# Antibody Fv variants against 2-phospho-L-lactate guanylyltransferase

Target, 2-phospho-L-lactate guanylyltransferase: MQATAYTYDPDTRTGQVLLDDGTPVPFDAPAFDRGGLRLLRPGQRVRIEVEGTAGSEGEKDGRRITLVTLQTF

Starting Fv, numbered sequentially along each chain: VH: EVQLVESGAEVKKPGSSVKVSCKASGDTFIELSLSWVRQAPGQGLEWMGGIIILISKTNYAQKFQGRVTITADESTSTAYMELSSLRSEDTAVYYCARILLSFDSSGYAYLGMDVWGQGTTVTVSS VL: QSALTQPASVSGSLGQSVTISCTGSSSDIGNGYSVSWYQQHPGKAPNLMIYDTTRASGVSNRFSGSKSGNTASLTISGLQAEDEADYYCSSLANLTNLVFGGGTKLTVL

Folding the sequences together gives this model.
């Protein structure tokens, strides 16, 4: 699925993306590193893969990113 | 160290429109999410709507749908809230506020409004 | 109904504790949505005190928040005169939709 890069910490290689409805979804260093990007800037369009579901009982929004990479056509 | 500075007080006639500005400083403007909240004299806080500036996503409280428009101008680091078809009941202080976002080990959350403008008094009188 | 219900007023004596409740529906608080608390002194903008169960930066540890079922609670211990203010809860479902409670006036006796 596609998203917009929101935050990125280059020291930890972690950050967040925004889905098109404005929902923030975090990513960790493994997800970022697997995608082969060197950095992310706010507003950059990316392709993501996710696990989990939004708003499940016992969790806040529990969606987690497993991959952040370049958009593909 | 984000600061939000709103435009000055306004006196308006019924049926007109008002456009309140909210200038942000101390952070990267496009990364902000802003809410507009009003408070009529002696009454509580009322959410009007908000904007995610980075993706230009707006949402409005149903009560104000069709009368409120929220916009942002990146070149001036300024957000705007325009309320049309003013009535005496629209007399209030209008605040802009930054929505705080956080990520923790259990996921992510929208947490609250941690930075507020000083408020803009809008008076609607015939 | 998605309104948040707060008592209109609460009172407590100096040095005592007071709890302000905020009750919503399962579509507001009960679905695990974040609840935040604001303090407002007359003529001033609201001030964020608690988000979820975490104190905002610079907020005294006399303020604490909790949530159970459809009810969130703000507890103020060791009441001081400056705690006399209006207190609002809010439920934040996502970036583009939130609701405030009606507010609670705290009187310190």
């Amino acid at each position: 699925m596609q998203a917009t890069a929101y935050t990125y910490d280059p020291d930890t290689r972690t950050g967040q993306v925004l889905l098109d409805d404005g929902t923030p979804v975090p990513f960790d260093a493994p997800a970022f590193d697997r995608g082969g990007l060197r950095l992310l800037r706010p507003g950059q369009r990316v392709r993501i893969e996710v696990e989990g579901t939004a708003g499940s009982e016992g969790e806040k929004d529990g969606r987690r990113i497993t991959l952040v990479t370049l958009q593909t056509f | 160290e984000v600061q939000l500075v709103e435009s000055g007080a306004e006196v308006k006639k019924p049926g007109s429109s008002v456009k309140v500005s909210c200038k942000a400083s101390g952070d990267t403007f496009i990364e902000l999410s802003l809410s507009w909240v009003r408070q009529a004299p002696g009454q509580g806080l009322e959410w009007m709507g908000g904007i995610i500036i980075l993706i230009s996503k707006t949402n409005y409280a149903q009560k104000f749908q069709g009368r409120v428009t929220i916009t942002a101008d990146e070149s001036t680091s300024t957000a705007y809230m325009e309320l049309s078809s003013l009535r005496s009941e629209d007399t209030a202080v209008y605040y802009c506020a930054r929505i705080l976002l956080s990520f923790d080990s259990s996921g992510y959350a929208y947490l609250g409004m941690d930075v507020w403008g000083q408020g803009t008094t809008v008076t609607v009188s015939s | 109904q998605s309104a948040l219900t707060q008592p209109a007023s609460v009172s407590g004596s100096l040095g005592q504790s007071v709890t302000i409740s905020c009750t919503g529906s399962s579509s507001d608080i009960g679905n695990g949505y974040s609840v935040s608390w604001y303090q407002q002194h007359p003529g001033k903008a609201p001030n964020l005190m608690i988000y979820d169960t975490t104190r905002a930066s610079g907020v005294s540890n006399r303020f604490s928040g909790s949530k159970s079922g459809n009810t969130a609670s703000l507890t103020i211990s060791g009441l001081q005169a400056e705690d006399e203010a209006d207190y609002y809860c809010s439920s934040l479902a996502n970036l583009t939709n939130l609701v405030f409670g009606g507010g609670t006036k705290l009187t310190v006796l």

All structures and effects on binding were computational predictions, not measurements.

## Step 1: heavy-chain 31

Heavy-chain E to L at position 31 was predicted to make the Fv bind more tightly than the starting template. The backbone hydrogen bond to target Y6 and the packing against target P42 both survived, and leucine also rested against Y6. A nonpolar side chain probably suited these two rings better than a carboxylate did. This variant became the template.

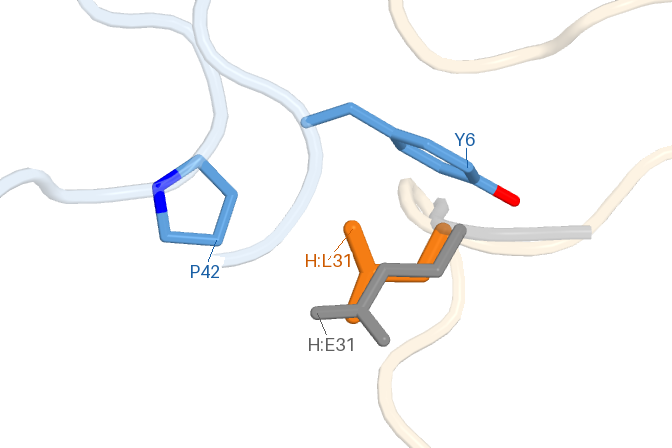
Heavy-chain E to L at position 31 beside target Y6 and P42, with the old side chain gray, the new one orange and target residues blue. Each close-up shows one of several predicted models, with close polar atoms joined by dashes; some don't hold up in repeat predictions, and the text doesn't count them.

## Step 2: heavy-chain 52

Heavy-chain I to P at position 52 was flagged as probably far looser than the template in predicted binding. I52 had lain against target G22, whereas the mutant could not be placed reliably on the target. Proline restricts the backbone and lacks an amide hydrogen, so it may have distorted CDR-H2. The template was kept.

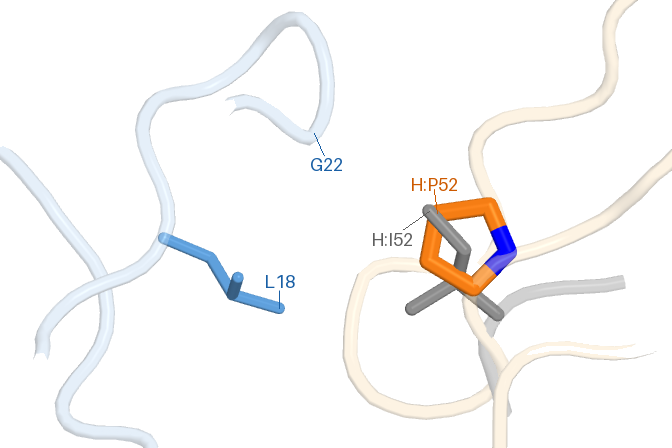
Heavy-chain I to P at position 52, with target L18 and G22.

## Step 3: heavy-chain 52 and 108

With heavy-chain I to Y at position 52 and Y to I at position 108, predicted binding weakened. Y52 kept the contact with target G22 and also reached target Y6 and L18. Position 108, previously without a consistent partner, now grazed target K60. The added contacts did not explain the decline, and neither mutation could be singled out. Both were dropped.

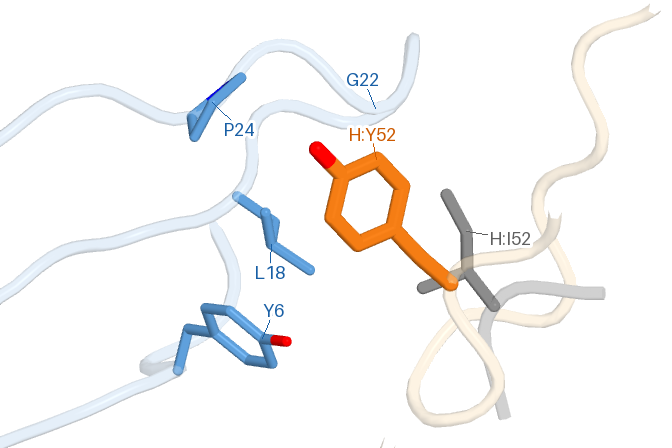
Heavy-chain I to Y at position 52, with target Y6, L18, G22 and P24.

## Step 4: heavy-chain 52 and 101

The modelled interface for heavy-chain I to L at position 52 and L to D at position 101 was likely far worse than the template's. I52 had met target G22 and L101 had met target Y6, but the mutant gave no dependable binding geometry. A charge beside the tyrosine ring may have been costly, although leucine's different branching at position 52 could also have mattered. The template stayed.

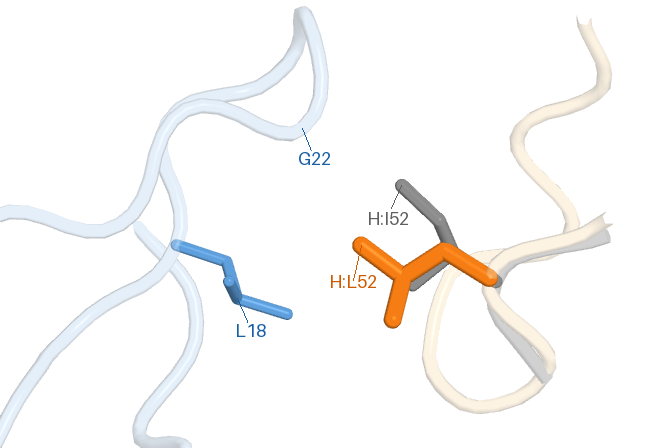
Heavy-chain I to L at position 52, with target L18 and G22.

## Step 5: heavy-chain 54 and 106

Heavy-chain L to R at position 54 and S to Y at position 106 were predicted to render the Fv a much weaker binder than the template. L54 had nestled among target T4, Y6, L18, P42 and G43, while S106 had only brushed target K60. The mutant's placement was uncertain. A long, charged arginine plausibly fitted that largely nonpolar patch poorly, but the added bulk at position 106 was not tested separately. Neither mutation was kept.

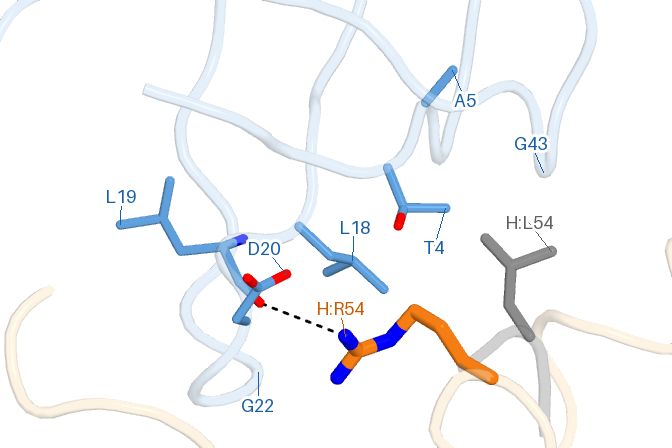
Heavy-chain L to R at position 54, with target T4, A5, L18, L19, D20, G22 and G43.

## Step 6: heavy-chain 52 and 55

The prediction flagged heavy-chain I to H at position 52 and I to N at position 55 as probably much looser than the template. The isoleucines had covered target G22 and T4, respectively, and no trustworthy complex emerged without them. Making both polar may have eroded the hydrophobic face of CDR-H2. The pair was discarded.

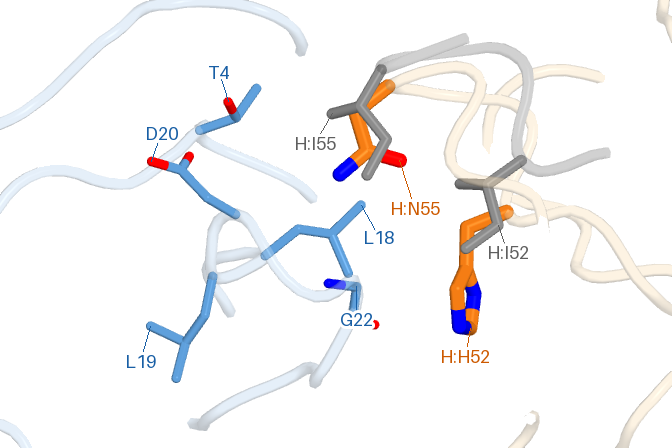
Heavy-chain I to N at position 55 and I to H at position 52, with target T4, L18, L19, D20 and G22.

## Step 7: heavy-chain 52

With heavy-chain I to V at position 52, predicted binding held about steady. Valine, one carbon smaller, only skimmed target L18 and G22, where isoleucine had packed against G22. Elsewhere, heavy-chain L101 gained target P24, light-chain G32 made a backbone hydrogen bond to target K60, and light-chain Y33 hydrogen-bonded to the backbone of target G58. These gains may have offset the lighter contact from a similarly β-branched side chain. The template retained I52.

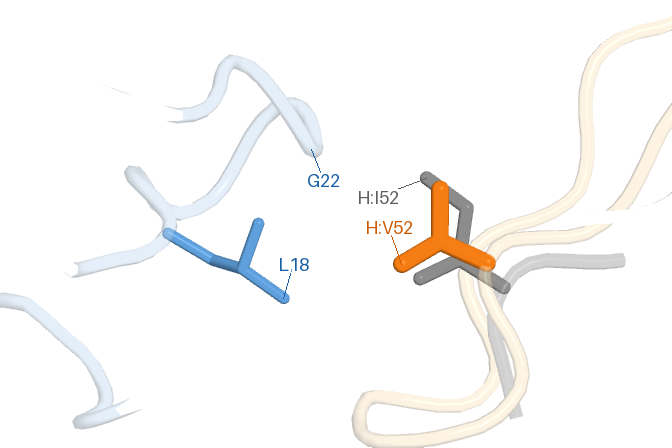
Heavy-chain I to V at position 52, with target L18 and G22.

## Step 8: heavy-chain 110 and light-chain 31

The computed interface for heavy-chain Y to K at position 110 and light-chain N to R at position 31 was likely better than the template's. Heavy-chain Y110 had leaned on target P24, while K110 found no lasting partner. Light-chain position 31 traded a faint contact with target G58 for faint ones with target G55 and E57.

The Fv also shifted on the target. Heavy-chain L101 and light-chain L95 took up target P24, heavy-chain F103 gained target V25, and heavy-chain L54 lost target T4. This repacking may have produced the gain, though neither mutation could be credited alone. Both entered the template.

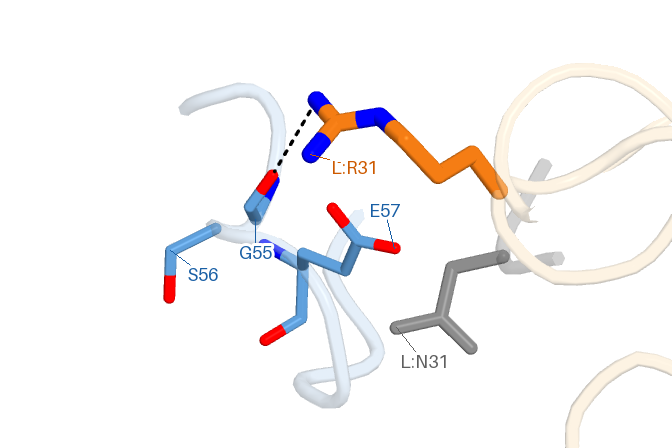
Light-chain N to R at position 31, with target G55, S56 and E57 and the old binder overlaid on the new pose.

## Step 9: heavy-chain 103 and light-chain 95

Heavy-chain F to E at position 103 and light-chain L to I at position 95 were predicted to leave the Fv binding far less well than the template. F103 had spanned target Q16, P24, V25 and P26, whereas glutamate held no stable contact. Light-chain I95 still met target P24, and heavy-chain L101 picked up target Y6. Loss of the aromatic ring seemed the likelier cause, although it was not isolated. The template was unchanged.

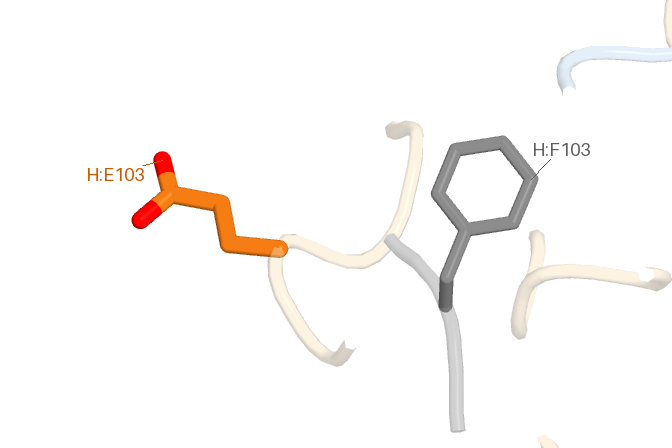
Heavy-chain F to E at position 103, with the old binder overlaid on the new pose and no target residue near enough to draw.

## Step 10: heavy-chain 52 and 103

Heavy-chain I to Y at position 52 and F to S at position 103 were flagged as probably far looser than the template in modelled binding. Y52 still lay against target G22. S103 hydrogen-bonded to target Q16 and kept P26, but gave up P24 and V25.

As the Fv moved, heavy-chain L54 exchanged target P42 for T4, heavy-chain L101 gained target Y6, and heavy-chain A109 replaced light-chain L95 on target P24. A hydrogen bond may have been a poor substitute for the ring's broad packing, though Y52 could have contributed. Both mutations were set aside.

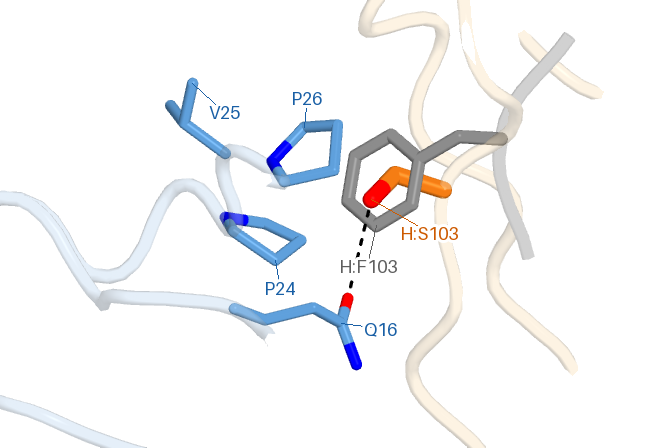
Heavy-chain F to S at position 103, with target Q16, P24, V25 and P26.

## Step 11: heavy-chain 31

With heavy-chain L to G at position 31, predicted binding weakened sharply. Glycine preserved the backbone hydrogen bond to target Y6 but lost the packing against Y6 and P42, and heavy-chain F103 slipped off target V25. This single mutation suggested that leucine's nonpolar bulk mattered beyond the backbone bond, and glycine may also have loosened the loop. L31 stayed in the template.

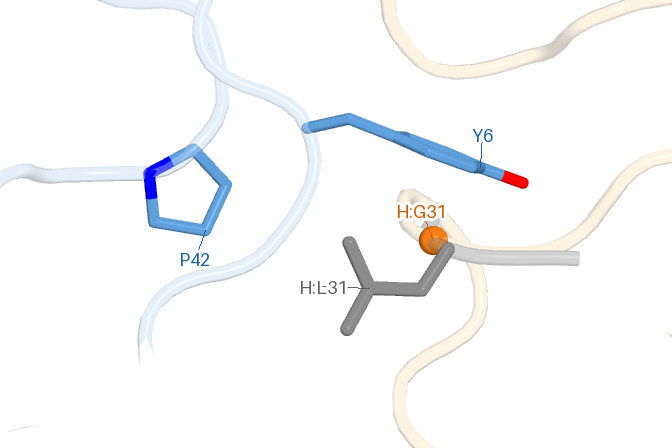
Heavy-chain L to G at position 31, with target Y6 and P42.

## Step 12: heavy-chain 103 and light-chain 94

The predicted interface for heavy-chain F to D at position 103 and light-chain N to S at position 94 was likely much worse than the template's. The ring's packing across target Q16 and P24 to P26 gave way to glancing contacts with target T7 and Q16. Light-chain position 94 had no regular partner before or after. Heavy-chain L101 gained target Y6 and Q16, while heavy-chain L31 lost its packing against Y6. A short, charged aspartate probably could not cover the surface that phenylalanine had, though the two mutations were not separated. Neither was carried forward.

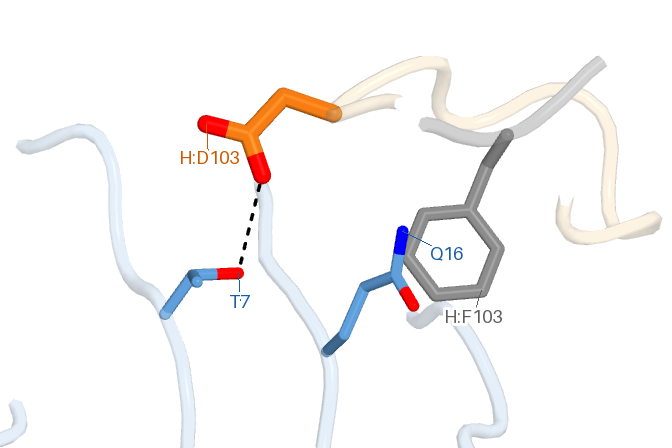
Heavy-chain F to D at position 103, with target T7 and Q16 and the old binder overlaid on the new pose.

## Step 13: heavy-chain 99 and 111

Heavy-chain I to V at position 99 and L to I at position 111 were predicted to render the Fv a weaker binder than the template. Neither position engaged the target consistently in either form, so contacts offered no explanation. One or both may have helped shape CDR-H3. The template was kept.

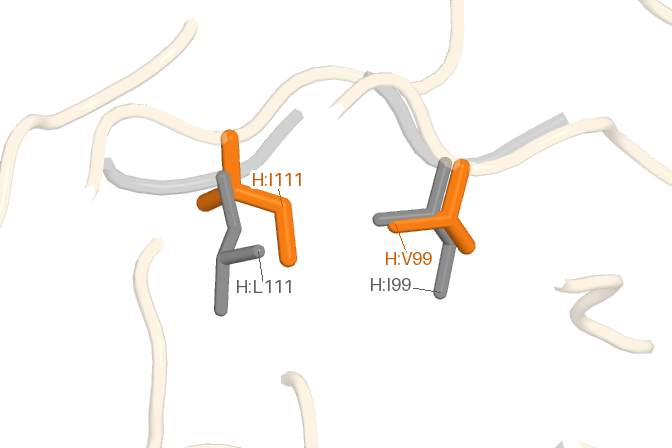
Heavy-chain L to I at position 111 and I to V at position 99, with no target residue near enough to draw.

## Step 14: heavy-chain 107 and light-chain 31

The prediction flagged heavy-chain G to S at position 107 and light-chain R to L at position 31 as probably indistinguishable from the template. Serine settled against target P26, which glycine had only brushed. Light-chain position 31 moved from grazing target G55 and E57 to grazing G58 and E59. Its positive charge thus appeared dispensable, unless the two effects cancelled. Neither mutation was adopted.

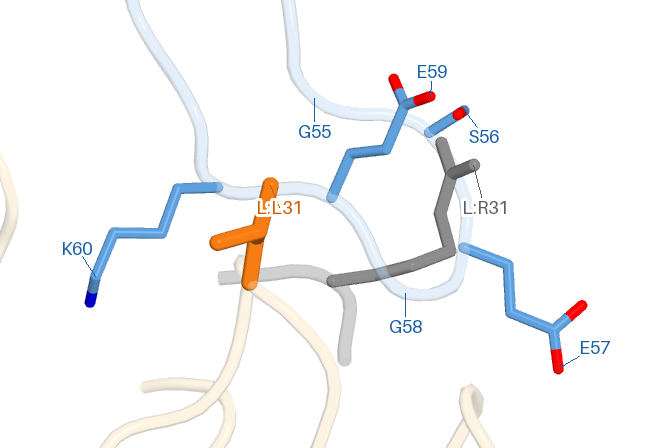
Light-chain R to L at position 31, with the target stretch from G55 to K60.

## Step 15: heavy-chain 57

With heavy-chain K to N at position 57, computed binding stayed roughly level. Lysine had packed against target D21, while asparagine only skimmed D20 and D21. Heavy-chain A109 gained a backbone hydrogen bond to target K60, and light-chain Y33 came to rest on target G58. Either the lysine contact was worth little or these gains made up for it. The template retained K57.

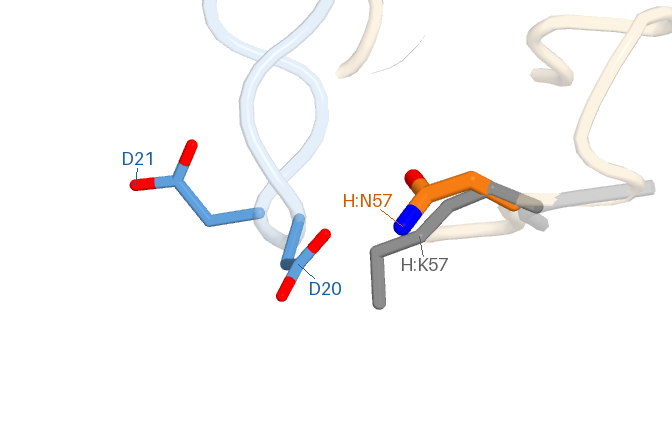
Heavy-chain K to N at position 57, with target D20 and D21.

## Step 16: heavy-chain 30 and 55

The modelled interface for heavy-chain I to M at position 30 and I to H at position 55 was likely far worse than the template's. I30 had just reached target P42, and I55 had sat against target T4 and L18. No reliable arrangement was found for the mutant. As in step 6, a more polar residue at position 55 may have spoiled hydrophobic packing, but each time a second mutation clouded the reading. The template stayed.

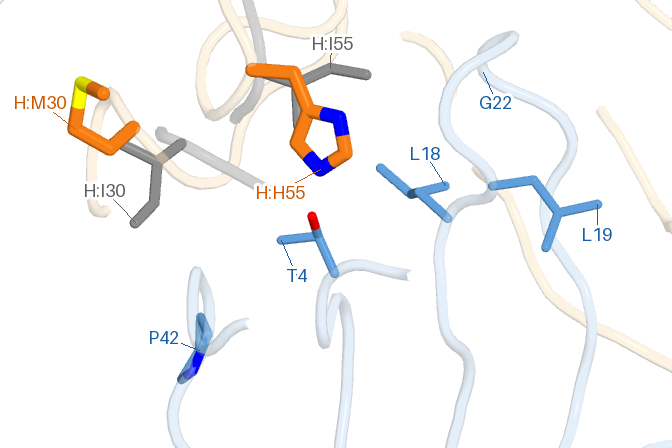
Heavy-chain I to H at position 55 and I to M at position 30, with target T4, L18, L19, G22 and P42.

## Step 17: heavy-chain 33 and light-chain 31

Heavy-chain S to A at position 33 and light-chain R to G at position 31 were predicted to make the Fv bind more tightly than the template. Heavy-chain position 33 brushed target Y6 both before and after. Light-chain position 31 swapped marginal contacts with target G55 and E57 for equally marginal ones with G58 and K60. These contacts did not account for the gain. Glycine may have let CDR-L1 settle against the target loop, or alanine may have better suited the surroundings of target Y6. Both mutations were kept.

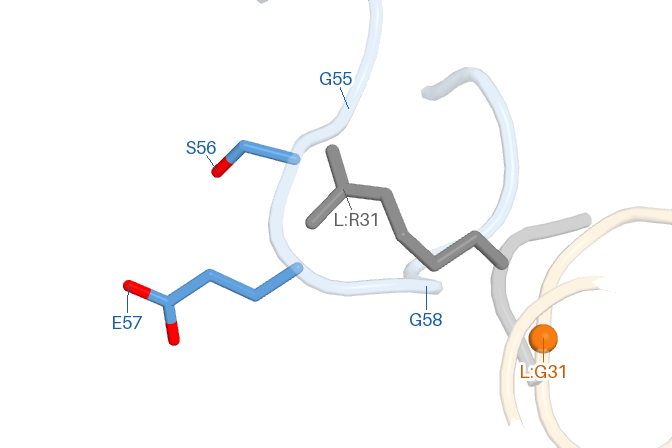
Light-chain R to G at position 31, with target G55, S56, E57 and G58.

## The best design and what the target favored

The step 17 variant ranked best overall: VH: EVQLVESGAEVKKPGSSVKVSCKASGDTFILLALSWVRQAPGQGLEWMGGIIILISKTNYAQKFQGRVTITADESTSTAYMELSSLRSEDTAVYYCARILLSFDSSGYAKLGMDVWGQGTTVTVSS VL: QSALTQPASVSGSLGQSVTISCTGSSSDIGGGYSVSWYQQHPGKAPNLMIYDTTRASGVSNRFSGSKSGNTASLTISGLQAEDEADYYCSSLANLTNLVFGGGTKLTVL

It carried heavy-chain E to L at position 31, S to A at position 33 and Y to K at position 110, plus light-chain N to G at position 31, reached by way of arginine. Its predicted binding was far better than that of the start, and its interface was modelled with confidence.

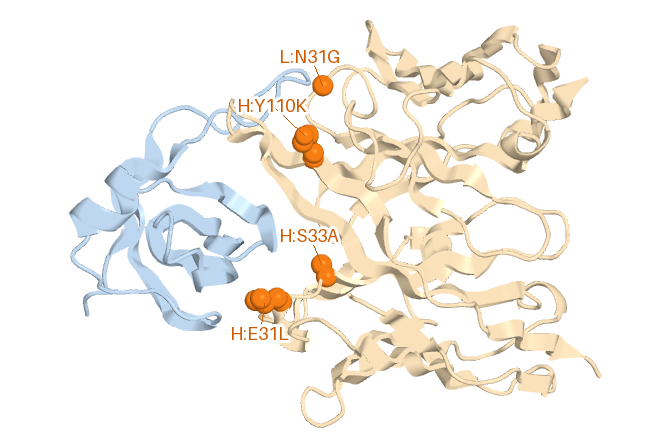
The whole final complex, with the target pale blue, the binder pale orange and side chains that differ from the start as orange spheres.

The predictions favored a mainly hydrophobic heavy-chain surface. The clearest case was L31 against target Y6 and P42, where leucine outranked both glutamate and glycine. In CDR-H2, aliphatic side chains were favored: I52 on target G22, L54 on target Y6, P42 and G43, and I55 on target T4 and L18. Valine was tolerated at position 52. In CDR-H3, aromatic F103 covered target Q16 and P24 to P26, with heavy-chain L101 and light-chain L95 joining it on P24.

Around this core, heavy-chain K57 met target D21 but could be replaced by asparagine, and heavy-chain Y108 lay against target K60 and D61. Backbone hydrogen bonds linked heavy-chain S106 to target R64 and light-chain G32 to target G58. Light-chain position 31 did not appear to need a charge.

The predictions argued directly against proline at heavy-chain position 52 and glycine at heavy-chain position 31. On the evidence of paired mutations only, they also disfavored charged or polar residues at heavy-chain positions 54, 55, 101 and 103, aromatic rings at 52, and even conservative changes at 99 and 111. Overall, they favored keeping the nonpolar packing intact over trading it for charges or hydrogen bonds.